# A helical minibinder against a Mesorhizobium tetratricopeptide repeat protein

The starting design was a 71-residue minibinder that laid two helices against the C-terminal part of its target, a tetratricopeptide repeat protein from an unclassified Mesorhizobium. All structures and binding outcomes described here were computed rather than measured.

Target sequence: NRGIAWSAKHEYDLAIADDDQAIDLDPENAKAYYNRALAWANKGDNDRAIADYNQAISLDPKYSDSYSGRGLMWARKQELDRAIADYDQAIGLNANHAIAYHNRGLAWFGKGEPDRAIADLDRSIVLDPKDA

Starting binder: SEEERETFRINKKILREALEVYTAARRKLEKSGDAGSEEGQERIRYLKKRILRLLKRLYEMNDFERLRAFQ

Structure prediction before any mutation:
Amino acid sequence: NRGIAWSAKHEYDLAIADDDQAIDLDPENAKAYYNRALAWANKGDNDRAIADYNQAISLDPKYSDSYSGRGLMWARKQELDRAIADYDQAIGLNANHAIAYHNRGLAWFGKGEPDRAIADLDRSIVLDPKDA
Amino acid sequence: SEEERETFRINKKILREALEVYTAARRKLEKSGDAGSEEGQERIRYLKKRILRLLKRLYEMNDFERLRAFQ
């Protein structure tokens, strides 16, 4: 299992290096910042992930997945109001964003708002049909 | 593929997280004063139905993993 954990971290490091190169070649490549944010998030570096999501959002403010990803980072930091605001934005940009509904539901539950949590979880489950 | 396996793991995690929330909400409602009302009982029945559906989906996913492990 140590070897499996090391292999996963190495793969994220390789992804970050690839994204670094893409950014060097085109500093306005929003997708590269988004991909690097994912890699930082998977490594557990929430602050670096947030910084890259911020850049991705600045370059492509209509890409719903960047808001959903940043929201998850805020939720990991226990900043639930900020997380919900980002999930709201992701859902506003994509009303069928199942993961954003799911994660907003978890955030509402964490805030002691179980009715809101259930509503969001119900919506998420309907929107991801094979997972039905 | 590795992408398909990762998607399967993520979906399973999502369902388990939802199951935990539904179960916690049901238990809290059952212990509350609202449990004595018709509305409270209807909400409890709804949550039990959602929990059973999620358990069935998770059972099917575990059965699928078991079959793949033997193929």

Helix 1 of the binder ran past target His102 and Leu106 and across a hydrophobic surface formed by Phe109, Ile118, Leu121 and Ile125. Helix 2 shared part of that surface and met the target's Asp115 and Asp122. Each mutant was built from, and compared with, the best design so far, called the parent.

## The region around target Asp115 and Ile118

R26K changed a helix 1 arginine that had no lasting contact with the target. Within the binder, the change did not appreciably alter predicted affinity. The lysine also stayed clear of the target, and the parent was retained.

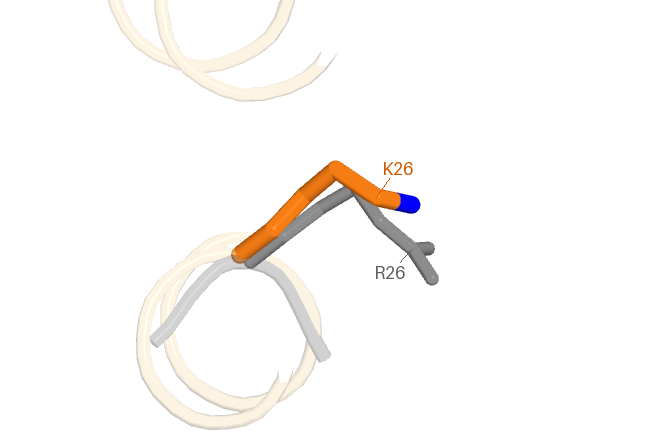
R26K, with the old side chain in gray and the new in orange; target residues, blue in these close-ups, are too distant to appear. These views use one predicted model apiece and draw its polar contacts as dashes; a bond that most other predictions lack is treated as absent in the text.

R43Q neutralized a helix 2 residue that formed a salt bridge with target Asp115. It left predicted binding essentially unchanged and was not adopted. Glutamine found no steady partner and the binder docked differently, so the bridge appeared dispensable, although it may have helped set the orientation.

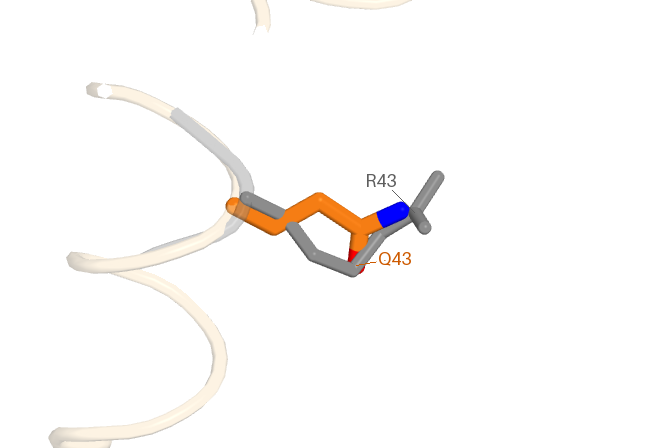
R43Q, with the old binder superimposed on the new pose and no target residue near enough to draw.

A25I enlarged a helix 1 alanine that only grazed target Ile118. For predicted binding, it was highly beneficial, and the mutant became the parent. Isoleucine nestled against target Phe109, Pro114 and Ile118, probably burying hydrophobic surface that a methyl group could not reach. A contact between binder Arg57 and target Asp131 disappeared.

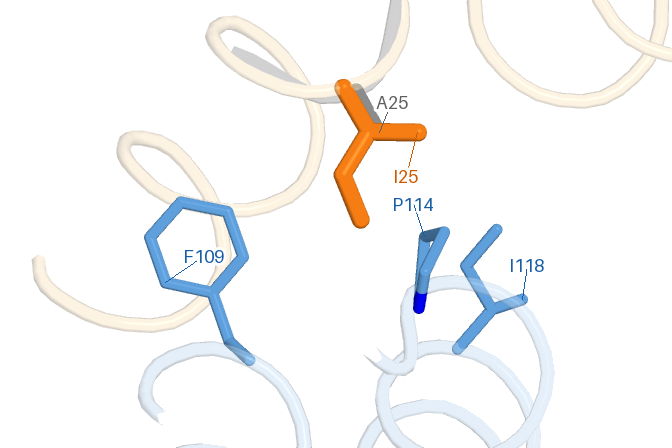
A25I beside target Phe109, Pro114 and Ile118.

L47T placed a smaller, more polar residue in helix 2, where leucine had rested on target Ile118. Taken alone, this mutant was predicted to bind about as tightly as the parent, which was kept. Threonine lost the contact and the pose changed, suggesting that the leucine was not essential.

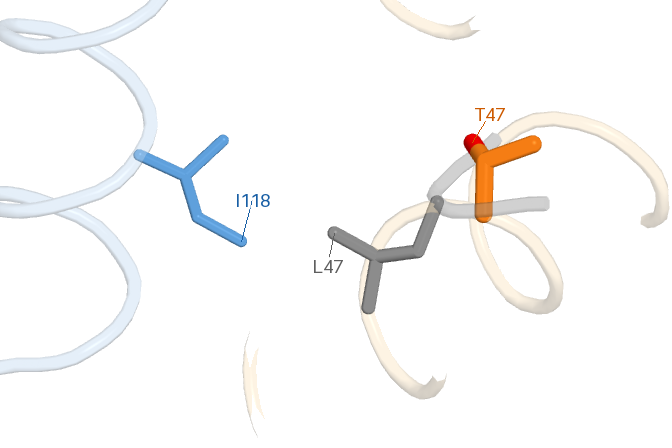
L47T near target Ile118.

## Polar positions along the two helices

A18S+R50K combined a helix 1 site lightly touching target His102, Leu121 and Ile125 with a helix 2 site salt-bridged to Asp122. Against the parent, predicted binding was stronger, and both mutations were carried forward. Serine still made only glancing contacts, now including target Ser124, and lysine preserved the bridge. Binder Ile10 gained a contact with target Pro129, while Glu17 lost one with Leu106. These small shifts did not clearly explain the gain, and neither mutation could be credited alone.

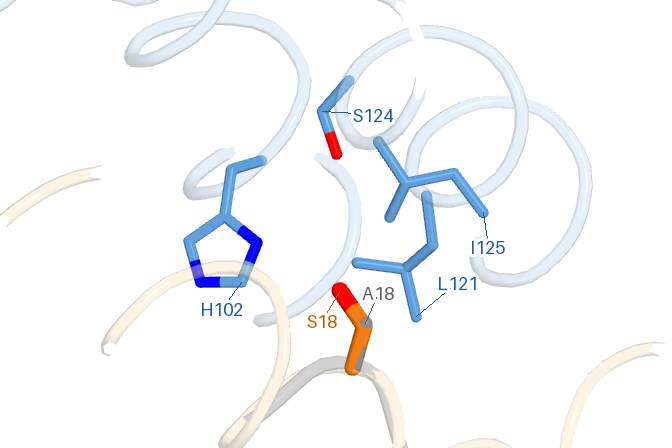
A18S among target His102, Leu121, Ser124 and Ile125.

R16K+R43K exchanged two arginines, one in helix 1 without steady target contact and the other paired with target Asp115. Given these mutations, the binder was expected to bind no differently, and the parent stood. Lys16 remained free and Lys43 kept the salt bridge, as suited a swap that conserved charge.

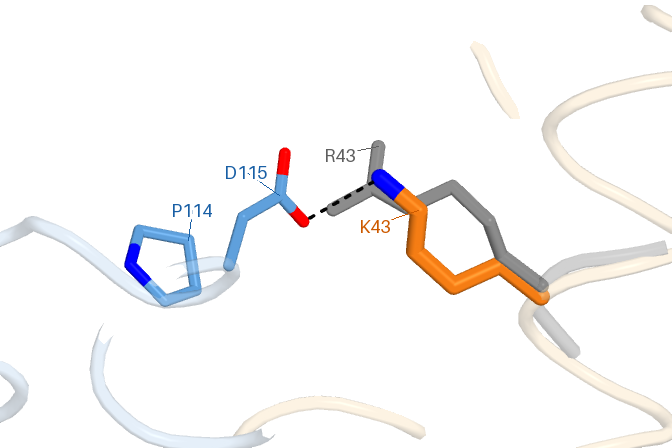
R43K beside target Pro114 and Asp115.

E17I replaced the helix 1 glutamate that hydrogen-bonded to target His102. The change sharply decreased predicted affinity and was rejected. Isoleucine lay against target His102 and Leu106 but could not accept a hydrogen bond, and nonpolar contact was apparently a poor substitute.

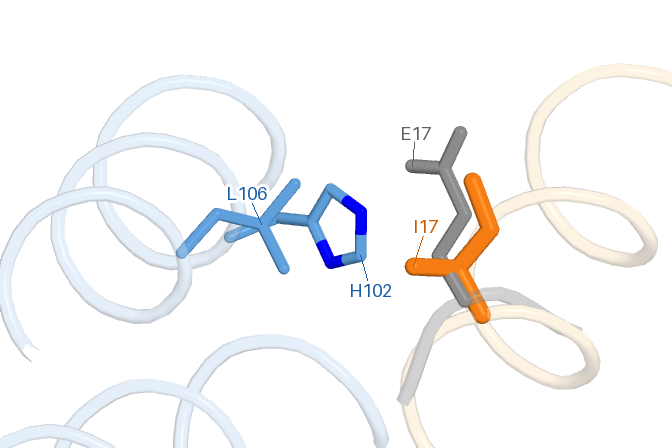
E17I beside target His102 and Leu106.

T7A+R43K joined the lysine swap opposite target Asp115 to a mutation early in helix 1, where threonine brushed target Asp128, Pro129 and Lys130. The pair left modelled binding much as it was and was not kept. Alanine settled against Lys130 and Lys43 held the bridge, so the threonine hydroxyl seemed to contribute little.

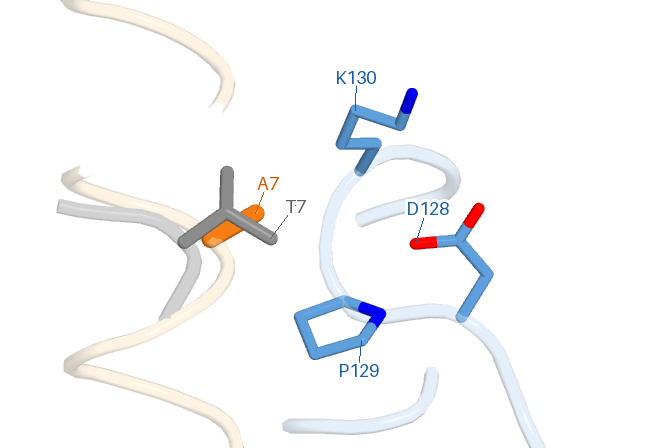
T7A near target Asp128, Pro129 and Lys130.

## The contact face of helix 1

E3Y+Y22Q altered Glu3, which leaned on target Lys130, and Tyr22, which lay on target Ile118 and Leu121 while hydrogen-bonding to both the side chain and backbone of Asp122. For predicted binding, the combination was very harmful, and it was discarded. Neither new residue held a contact, and the binder moved to another pose. Losing the tyrosine's many interactions was the likelier cause, though the effects were not separated.

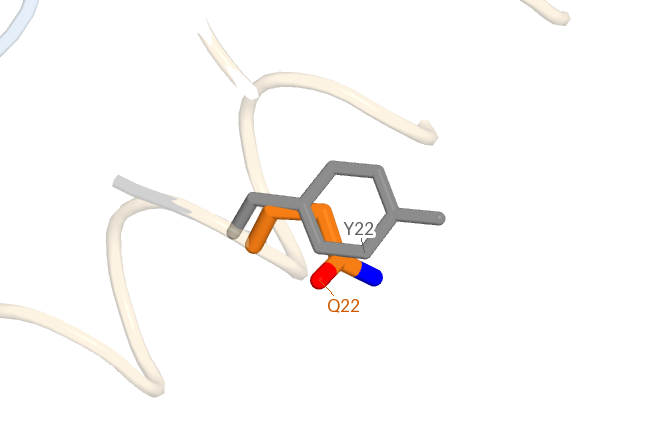
Y22Q, with the old binder overlaid on the new pose and no target residue within drawing range.

I14W+S18V enlarged two residues one turn apart, Ile14 against target His102 and Ser18 at the fringe of His102, Leu121, Ser124 and Ile125. This mutant was predicted to bind far less tightly than the parent, which remained. Tryptophan reached target Ala98, Ile99 and His102, and valine met Leu121 and Ile125. However, binder Ile10 lost target Ile99 and Pro129, and Asn11 also lost Pro129. The added bulk may have pushed the start of the helix away.

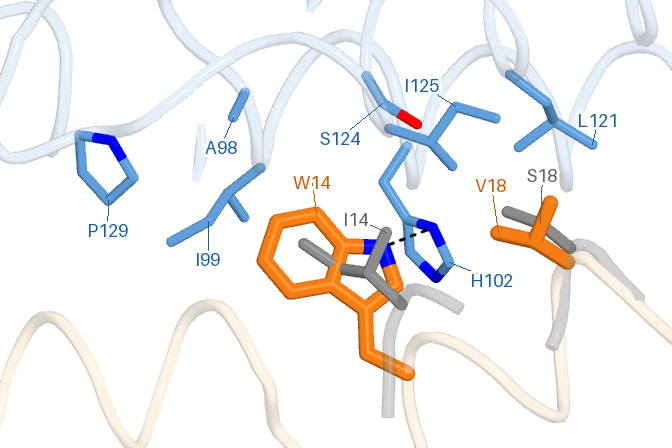
I14W+S18V among target Ala98, Ile99, His102, Leu121, Ser124, Ile125 and Pro129.

I14L+K50H changed the same isoleucine beside target His102, together with the lysine bridged to Asp122. Relative to the parent, computed binding was weaker, and the pair was dropped. Leucine touched His102 and Pro129, but binder Ile10 again lost Ile99 and Pro129. Histidine, shorter than lysine and mostly uncharged, scarcely reached Asp122. Either loss could have been responsible.

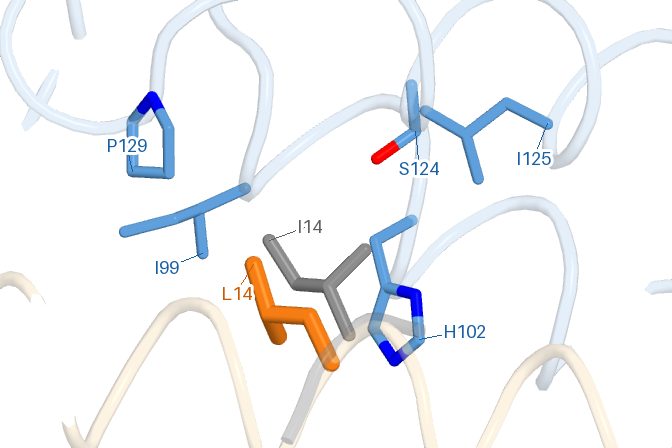
I14L near target Ile99, His102, Ser124, Ile125 and Pro129.

## The target's Asp115 and Asp122

R43Y+K50Y put tyrosines at the helix 2 positions salt-bridged to target Asp115 and Asp122. With these mutations, the binder was expected to bind much worse, so the parent was retained. Neither tyrosine engaged the target and the pose changed, plausibly because neutral rings could not complement the two carboxylates.

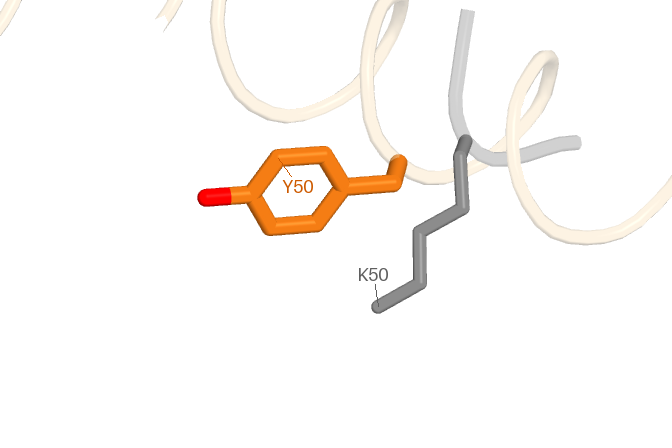
K50Y, with the old binder superimposed on the new pose and no target residue close enough to show.

R43K was next made alone, at the arginine paired with target Asp115. It did not noticeably alter predicted affinity and was not adopted. The salt bridge persisted, indicating that either basic side chain served.

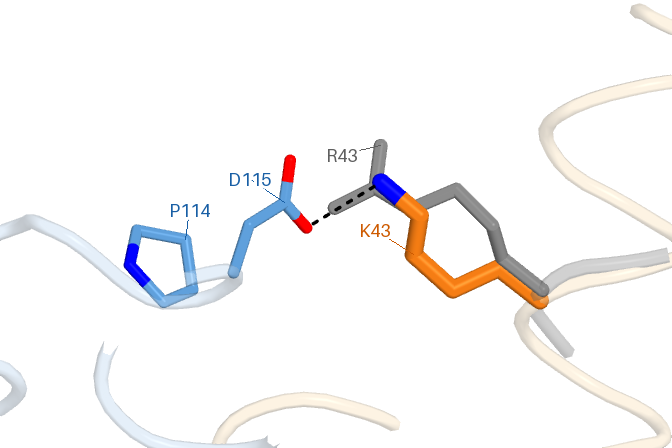
R43K next to target Pro114 and Asp115.

K50Y, also made singly, replaced the lysine paired with target Asp122. It greatly weakened predicted binding and was rejected. No reliable pose emerged, so new contacts could not be assigned. This mutation thus sufficed for a large loss without R43Y, probably through the missing charge, the bulky ring or both.

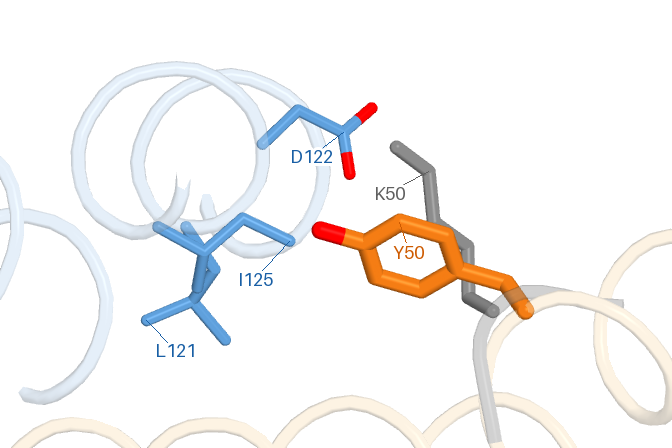
K50Y overlaid on the parent's pose, with target Leu121, Asp122 and Ile125.

Y22V shortened the helix 1 residue that spanned target Ile118, Leu121 and Asp122. For modelled binding, it was severely harmful, and the parent stood. The mutant could not be placed on the target with confidence. Valine presumably lacked both the ring's reach and a hydroxyl for Asp122.

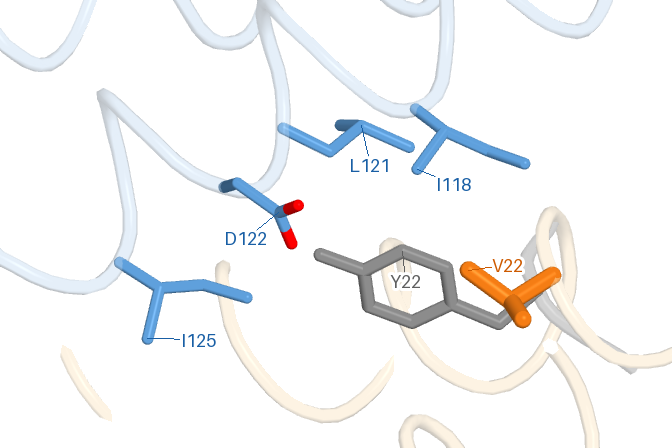
Y22V with target Ile118, Leu121, Asp122 and Ile125.

## Contacts with target His102, Ile118 and Ile125

E17R+R57H reversed the charge of the glutamate bonded to target His102 and replaced a helix 2 arginine that hydrogen-bonded to the backbone of target Ile125. The mutant was predicted to bind less tightly than the parent and was set aside. Arg17 lay along His102 and Leu106 without the hydrogen bond, and His57 made no steady contact. The result agreed with a need for an acceptor at position 17, although R57H may have contributed.

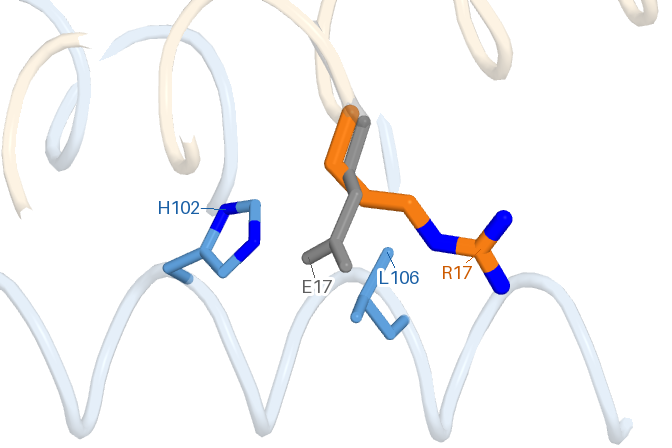
E17R beside target His102 and Leu106.

I25E+L47I introduced a charge where Ile25 contacted target Phe109, Pro114 and Ile118, and changed the branching of Leu47, which also touched Ile118. Compared with the parent, predicted binding was far weaker, and neither mutation was kept. Both positions lost their contacts in an altered pose. Since position 47 had tolerated threonine, a carboxylate facing the hydrophobic patch was the more probable cause.

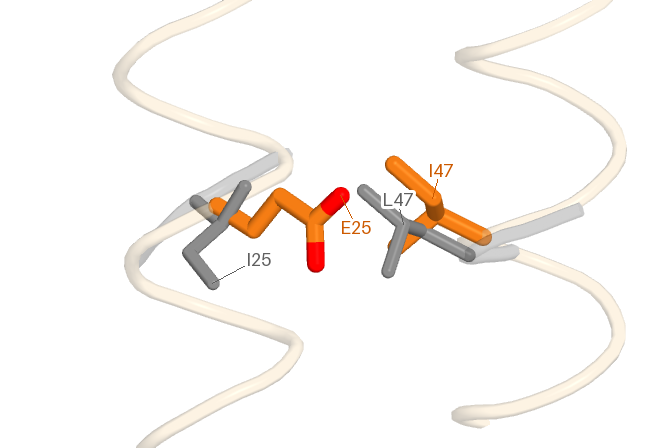
I25E+L47I, with the old binder overlaid on the new pose and no target residue near enough to appear.

Y22I substituted a branched aliphatic residue for the tyrosine contacting target Ile118, Leu121 and Asp122. Given this mutation, the binder was expected to bind much worse, and it was rejected. No dependable pose was found. With glutamine and valine also faring poorly, the position seemed to require more than polarity or hydrophobicity alone.

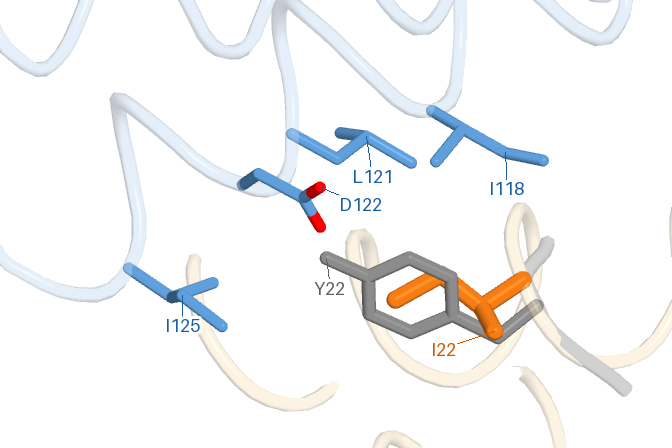
Y22I overlaid on the parent's pose, with target Ile118, Leu121, Asp122 and Ile125.

## The interface as a whole

The best design carried A18S+A25I+R50K. Its interface was modelled with confidence, and it was predicted to bind far better than the starting design.

Final binder: SEEERETFRINKKILRESLEVYTAIRRKLEKSGDAGSEEGQERIRYLKKKILRLLKRLYEMNDFERLRAFQ

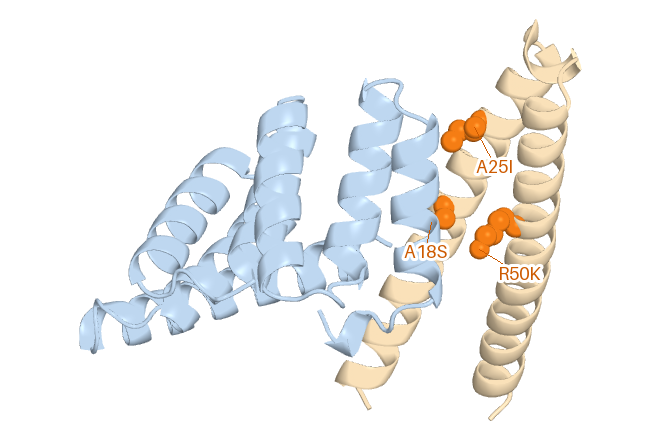
The final complex, with the target in pale blue, the binder in pale orange and the side chains that differ from the start as orange spheres.

The predictions favored a hydrophobic side chain such as isoleucine at binder position 25, covering target Phe109, Pro114 and Ile118. They also favored tyrosine at 22, which joined nonpolar contact with hydrogen bonds to target Asp122. That aspartate was best met by a basic residue at 50, and target His102 by glutamate at 17. Isoleucine at 14 and a small residue at 18 were preferred, though on evidence from double mutants only. Positions 7, 16, 26, 43 and 47 tolerated modest substitutions.

The changes to avoid, by the same predictions, were replacing Tyr22, giving up the hydrogen bond at 17, placing tyrosine at 50 and, less certainly, putting an acid at 25 or crowding positions 14 and 18.